Antibody recognition of archaeal nitrogen regulatory protein P-II

A surface that mixes charged and nonpolar side chains poses a chemical problem: covering its hydrocarbon is favorable, but stripping water from the neighboring charges is costly. The site considered here, on nitrogen regulatory protein P-II from Archaea, was such a surface, with an acidic, partly hydrophobic helix followed by a polar loop.

The target sequence was: MQEVIAIIRVNKMQSTKEALSEKGFYAMSAARALGRGKQRGLQYELKPEAPESLGYEGSGYMKYVPKRVLWITVRDDQLEAVVETIINANQTRKIGDGKIFVCPVENAIRVRTGEEGDAAII

The starting antibody Fv was: VH: QVQLQQSGPRLVRPSQTLSLTCAISGDSISRKVLTWSWIRQSPSRGLEWLGRTFAGSNPRNDYAVSVKSRITVNPDTSRNQFTLQLNSVTPEDTALYYCARYSILNKYFDIWGQGTLVTVSS VL: QSALTQPASVSGSPGQSITISCTGTSSDVRIENYVSWYQQHPDKAPKVLLYEATKRASGVSSRFSGSKSGNTASLTISGLQAEDQADYHCSSLLNEYTFVFGGGTKLTVL

Folding the sequences together gives this model.
Amino acid sequence: MQEVIAIIRVNKMQSTKEALSEKGFYAMSAARALGRGKQRGLQYELKPEAPESLGYEGSGYMKYVPKRVLWITVRDDQLEAVVETIINANQTRKIGDGKIFVCPVENAIRVRTGEEGDAAII
Amino acid sequence: QVQLQQSGPRLVRPSQTLSLTCAISGDSISRKVLTWSWIRQSPSRGLEWLGRTFAGSNPRNDYAVSVKSRITVNPDTSRNQFTLQLNSVTPEDTALYYCARYSILNKYFDIWGQGTLVTVSS
Amino acid sequence: QSALTQPASVSGSPGQSITISCTGTSSDVRIENYVSWYQQHPDKAPKVLLYEATKRASGVSSRFSGSKSGNTASLTISGLQAEDQADYHCSSLLNEYTFVFGGGTKLTVL
């Protein structure tokens, strides 16, 4: 049993959810987040058409970019399909495609019923 | 059954380019959780990882420092295969060459080609 | 000169346990989560035994086990059998992008 945590672009969130649903993965959680990447040498290039995150009066450095965090707990036999689906929906091969973290989950417990393990995540 | 079938010349003259092909059956080179490697084996150096390509087209591949200036690994998605090119070979490049599949989720080389013994001599 | 050091050879008698070490020689070698172990019989491609230092690949006998401590990973073969006579290789991630193999260990079953 493993948890997949993806930090992806805002504009890719809907297509990612649709792709996962087509594969039968409906149960997931999402949140808004701010992502910070490495930025170098962009100060004067941003000045005339600066992104909205910096505004026109900004310093010319982007500190944080809006992202979406998606996480889904899966059985071990589902892991490859879920990760590949997220990559296919998000990969442009450009900076900002995001990251996927895969974490082992020792146990899951359904609050309503007390079910444990794989039964709790269905 | 996933199989990797190697082909290419077994004798190459010094200063020429060593070129090998690995054809994939039962799987797709486009799978995003997989990487495709070349590994060679000689009595003096044992197993030596040379380089890899990622799924589909990837303008940036990873190469071992020892061969980085001479090596290219190219995917061919239309033929479901990938190639090794090693330029300016010397007799020290004489080895048994393998292609191998690696899963970024499982973290091991799980499928290997049959091996191709390449001799570099006049 | 590999970034992973293995003993050149080990030997044992049938029924005994033997251990093969794989030691990282620099901090760039990621022993913790990336060590894998391969068995290679003569004229055959390597076959994976263990991954992530301690996990068995599918279909691998429980006689093969792995451990790690500090910058050293170990392969243990219990209940040694004649068929275990082979070369054994470790590998790991180097520099986050590349891979390295140990020099290999020849196991002789006496």

All structures were modeled, and the effects on binding were computed estimates, untested by experiment. Numbering ran sequentially along each chain rather than by an antibody convention. Below, antibody residues carry the prefix VH or VL, and all others belong to the target.

At the start, VH Val33 in CDR-H1 and VH Leu105 in CDR-H3 together covered the target helix at Leu79, Glu80, Val83 and Glu84. VH Arg31 formed a salt bridge with Glu80, VH Lys32 reached past Ile87 to Gln91, and the backbone of VH Ala55 in CDR-H2 hydrogen-bonded to Arg93. Each variant was made from the current lead and compared with it.

With VH S103R, predicted affinity rose. The serine in CDR-H3 had made no lasting contact, whereas the longer, positively charged arginine formed a salt bridge with target Glu80. The antibody also shifted: VH Arg31 gave up its own bridge to Glu80, VH Lys32 gained a hydrogen bond to Asn88, and VL Lys55 paired with Asp76. The benefit may have reflected this whole rearrangement. The variant became the current lead.

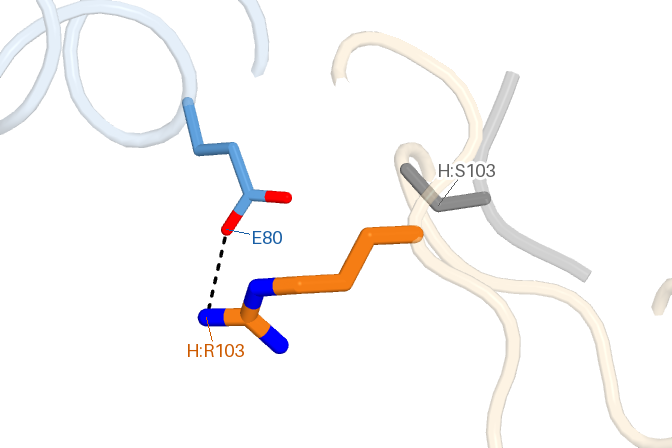
VH S103R near target Glu80, with the old side chain in gray, the new one in orange and target residues in blue. Throughout, dashed lines are the polar contacts of just the one model drawn; the text goes by what most predictions agree on, which may be fewer bonds.

The replacement VH N106F, also in CDR-H3, came out ahead in the prediction. Asparagine had only grazed Glu80, but phenylalanine lay against Asp76, Leu79 and Glu80. Its ring probably buried the leucine and the hydrocarbon portions of the acids, outweighing the loss of the salt bridge from VL Lys55 to Asp76. It was carried forward.

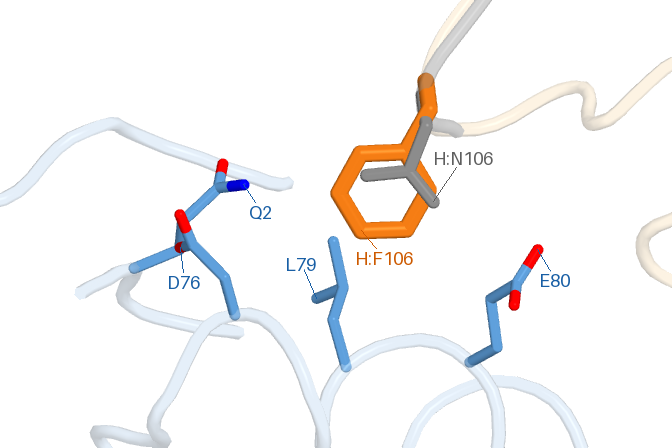
VH N106F with target Gln2, Asp76, Leu79 and Glu80.

When VH L105Y was combined with the framework replacement VL Y51R, computed binding went down sharply. Leucine had fitted against Leu79, Glu80 and Val83; tyrosine kept Val83 but exchanged the others for Val102 on a target strand. VL residue 51 only brushed Asp76 in either form. A poor fit of the larger ring was the likelier cause, although the pairing left this uncertain. Neither replacement was kept.

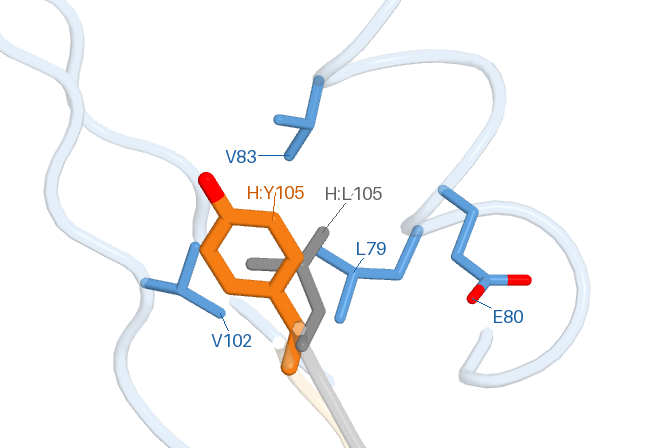
VH L105Y with target Leu79, Glu80, Val83 and Val102.

The variant VH V33M was predicted to bind far worse. The compact valine had nestled among Glu80, Val83 and Glu84, while methionine retained only Val83, and VH Arg31 no longer rested on Glu84. Nonpolar character alone was apparently insufficient, and the longer chain probably did not fit so close to the helix. Valine stayed.

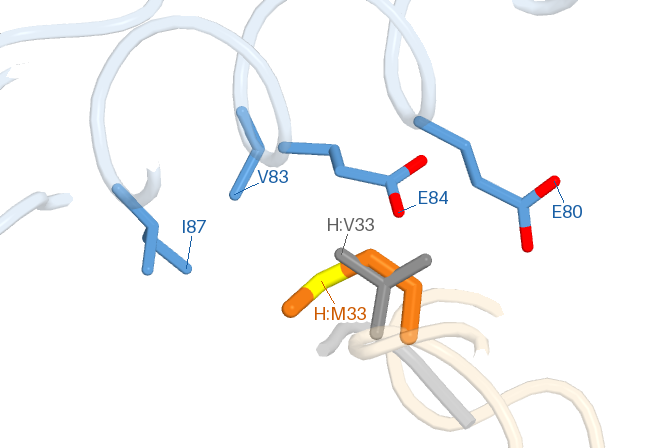
VH V33M with target Glu80, Val83, Glu84 and Ile87.

In CDR-H2, VH S57E left predicted affinity about the same. Serine had scarcely met Arg93, and glutamate both lay against it and formed a salt bridge. However, VH Arg60 now sat near that same positive charge, and VH Lys32 lost its hydrogen bond to Asn88. Gains and losses may have cancelled, and the current lead was retained.

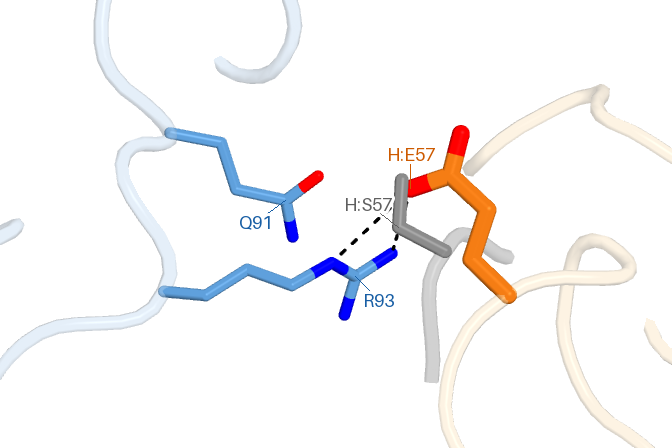
VH S57E beside target Gln91 and Arg93.

With VH V33N, predicted affinity fell steeply. In place of valine's fit against Glu80, Val83 and Glu84, the model offered no reliable arrangement of the complex, so new contacts could not be assigned. A polar amide would plausibly be costly to bury where valine had sat. The replacement was set aside.

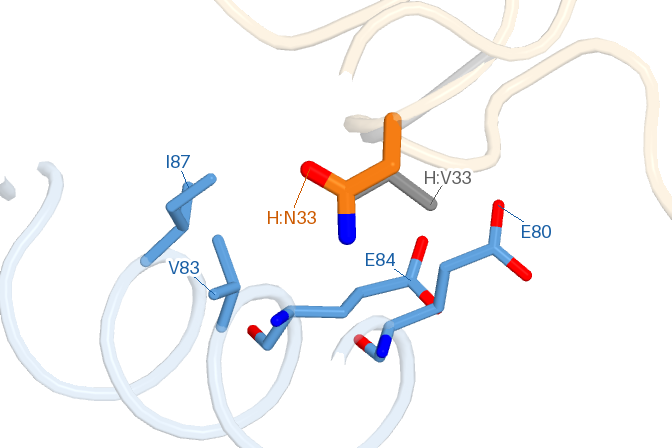
VH V33N, superimposed on the current lead's pose, with target Glu80, Val83, Glu84 and Ile87.

The neighboring replacement VH K32L came out behind in the prediction. Leucine preserved the backbone hydrogen bond to Glu84 and the contact with Ile87, but lost lysine's packing against Gln91 and its hydrogen bonds to Asn88 and Gln91. Lysine seemed useful for both its hydrocarbon stem and its amino tip, which could donate to the target's amides. It remained in place.

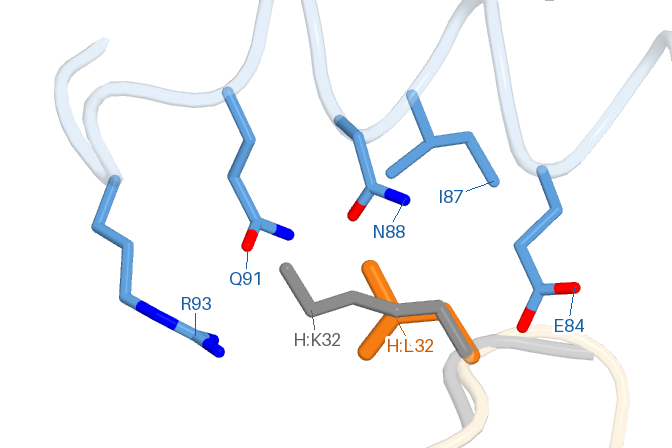
VH K32L with target Glu84, Ile87, Asn88, Gln91 and Arg93.

After VH N58K in CDR-H2, computed binding was essentially unchanged. Both asparagine and lysine made only glancing contact with Arg93, which may explain why the added charge mattered little. Elsewhere, VH Lys32 settled against Glu84 and lost its hydrogen bond to Asn88. The variant was not adopted.

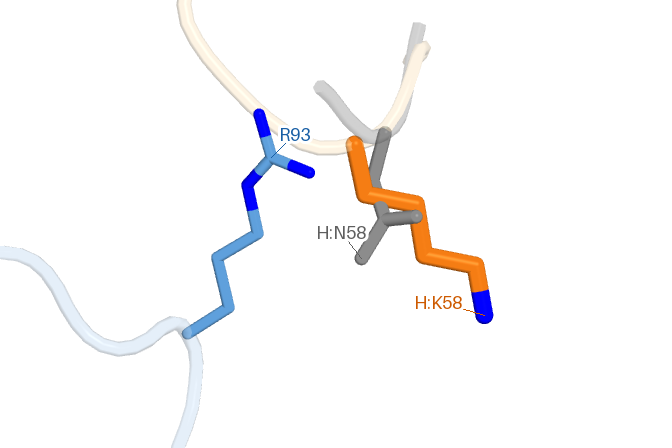
VH N58K beside target Arg93.

A variant carrying VH V33A and VH F106Y was predicted to bind much worse. Valine and phenylalanine had together covered the helix from Asp76 to Glu84, but the altered antibody could not be placed with confidence. Alanine may have been too small to fill valine's space, although this pair alone could not separate that effect from the added tyrosine hydroxyl. The current lead stood.

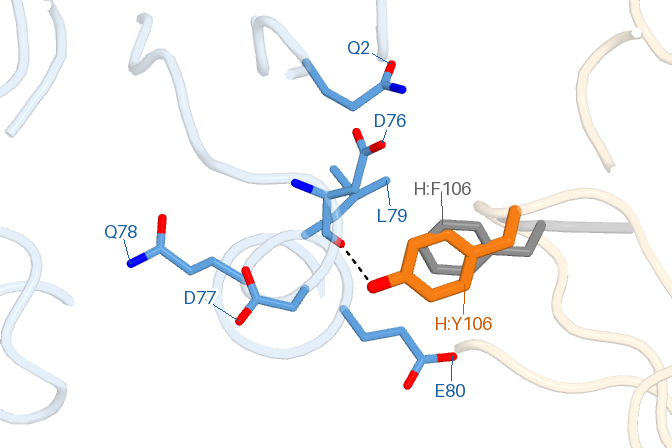
VH F106Y in the paired variant, with target Gln2 and Asp76 through Glu80.

The replacement VH R103Q sent computed binding far down. Arginine had formed a salt bridge with Glu80, which neutral glutamine could not reproduce, and no dependable binding geometry emerged. Together with the earlier comparison against serine, this suggested that a long, positive side chain helped anchor CDR-H3. Arginine was retained.

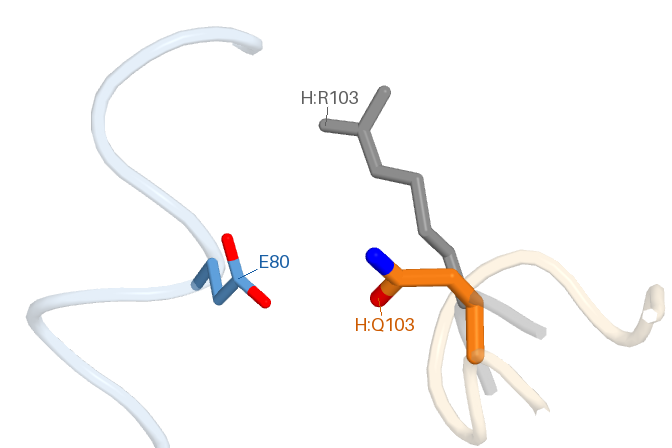
VH R103Q beside target Glu80.

Together, VH V33H and VH L105W came out far behind in the prediction. The original aliphatic side chains had both touched Glu80 and Val83, whereas the variant's placement was too uncertain to interpret. Rigid rings might have crowded this shared patch, but neither could be blamed individually. Both were dropped.

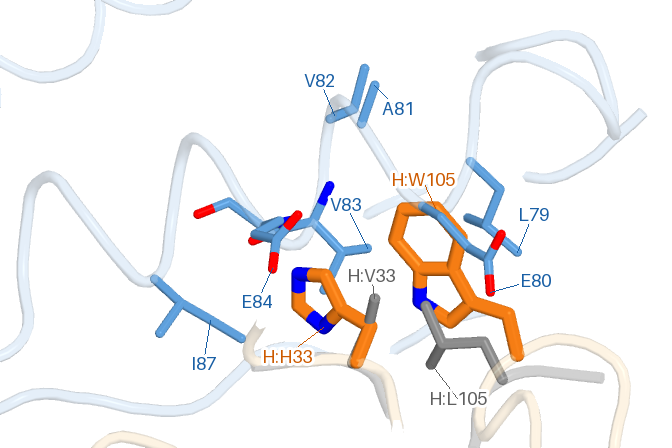
VH V33H and VH L105W, superimposed on the current lead's pose, with target Leu79 through Glu84 and Ile87.

On its own, VH F106Y came out level in the prediction. Tyrosine kept the ring's contacts with Asp76, Leu79 and Glu80 and added a hydrogen bond to the backbone of Asp76, which perhaps only repaid the cost of removing water from the hydroxyl. This tolerance pointed to VH V33A as the main liability when the two had been paired. The current lead kept phenylalanine.

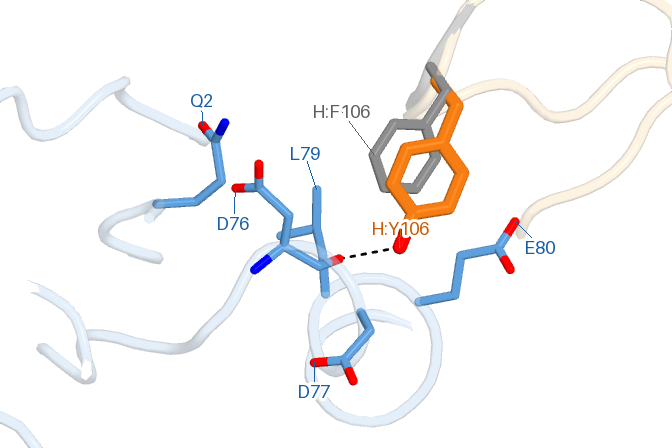
VH F106Y with target Gln2, Asp76, Asp77, Leu79 and Glu80.

With VH S57G and VL Y51R, computed binding went up. Where serine had hardly reached Arg93, glycine hydrogen-bonded to it through the main chain. The backbone of VH Gly56 also bonded to Gln91, and VH Asn58 to the backbone of Arg93. VH Lys32 traded its hydrogen bond with Asn88 for packing against Glu84, and VH Phe106 drew away from Asp76, while VL residue 51 remained in only marginal contact with that acid. Glycine's flexibility plausibly let CDR-H2 approach the target loop, but the separate contributions were unresolved. Both replacements entered the current lead.

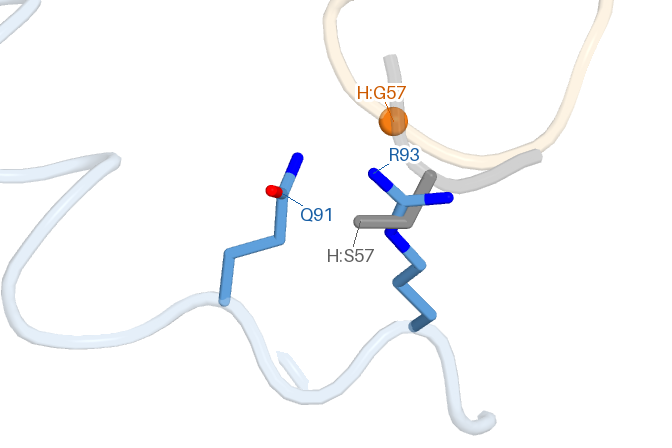
VH S57G with target Gln91 and Arg93, the previous antibody superimposed on the new pose.

Predicted affinity for VH G57K fell. Lysine found no stable partner, and glycine's backbone bond to Arg93 disappeared, as did the bond from VH Gly56 to Gln91. VH Asn58 now engaged Arg93 through its own backbone in place of its earlier bond. Lost flexibility and a positive charge near Arg93 could both have contributed. Since VL Arg51 was unchanged, the result supported a role for the glycine, which was kept.

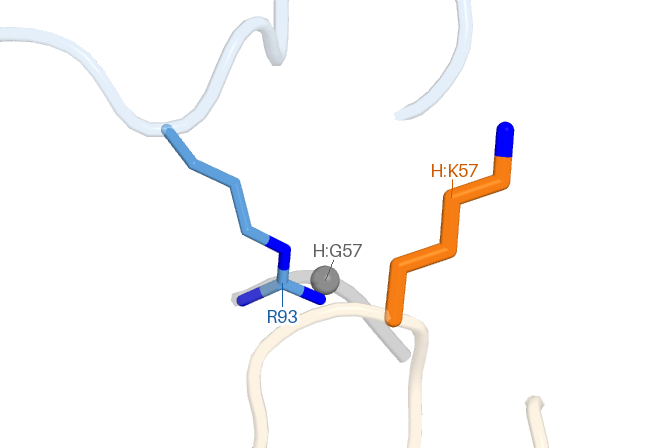
VH G57K with target Arg93, the previous antibody superimposed on the new pose.

The combination of VH K32F and VH G57W was predicted to bind far worse. Phenylalanine lay against Ile87, Asn88 and Gln91 but lacked lysine's hydrogen bonds to Glu84 and Gln91. Tryptophan touched Gln91 and Arg93 and hydrogen-bonded to the former, yet the backbone-mediated bonds of VH residues 56 to 58 were lost. VH Phe106 regained Asp76, and VL Arg51 formed a salt bridge with it. These gains apparently could not offset the disrupted polar network, though each replacement's share was unknown. Neither was carried forward.

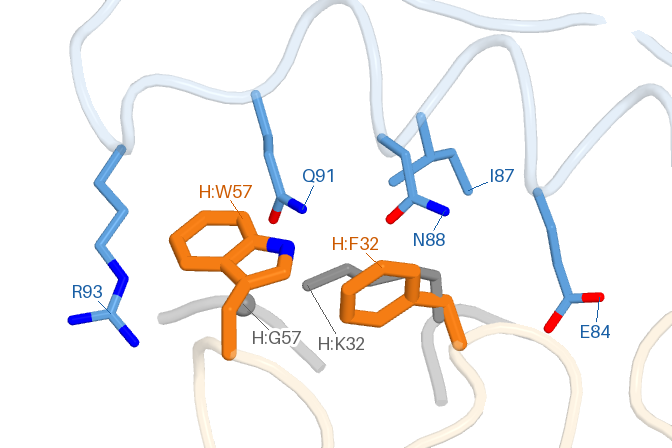
VH K32F and VH G57W with target Glu84, Ile87, Asn88, Gln91 and Arg93.

The best design of the series thus contained VH S57G, VH S103R, VH N106F and VL Y51R. It was predicted to bind far better than the starting antibody, and its interface was modeled with confidence.

Its sequence was: VH: QVQLQQSGPRLVRPSQTLSLTCAISGDSISRKVLTWSWIRQSPSRGLEWLGRTFAGGNPRNDYAVSVKSRITVNPDTSRNQFTLQLNSVTPEDTALYYCARYRILFKYFDIWGQGTLVTVSS VL: QSALTQPASVSGSPGQSITISCTGTSSDVRIENYVSWYQQHPDKAPKVLLREATKRASGVSSRFSGSKSGNTASLTISGLQAEDQADYHCSSLLNEYTFVFGGGTKLTVL

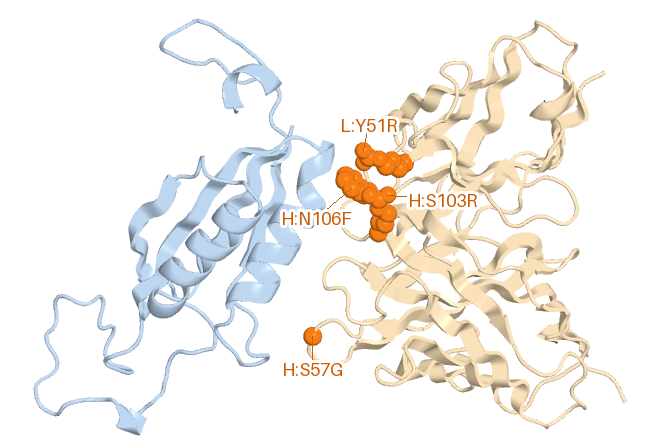
The whole final complex, with the target in pale blue, the antibody in pale orange and side chains that differ from the start as orange spheres.

Against the target helix, the predictions favored closely fitted nonpolar side chains beside a complementary charge. These were valine at VH 33 and, on evidence from paired variants only, leucine at VH 105 around Val83; phenylalanine or tyrosine at VH 106 over Leu79; and arginine at VH 103 opposite Glu80. VH Arg31 paired with Glu84 in the final model but was never varied. Toward the target loop, they favored lysine at VH 32, spanning Ile87 to reach Gln91, and a flexible CDR-H2 with glycine at VH 57, able to bond with Gln91 and Arg93 through its backbone.

The predictions argued against changing the size or polarity of VH Val33, removing the charge at VH 103 or the polar tip at VH 32, and placing lysine at VH 57. Large rings at VH 57 and VH 105 were also suspect. An extra salt bridge or hydrogen bond did not necessarily raise predicted affinity, and had to be weighed against the contacts it disturbed.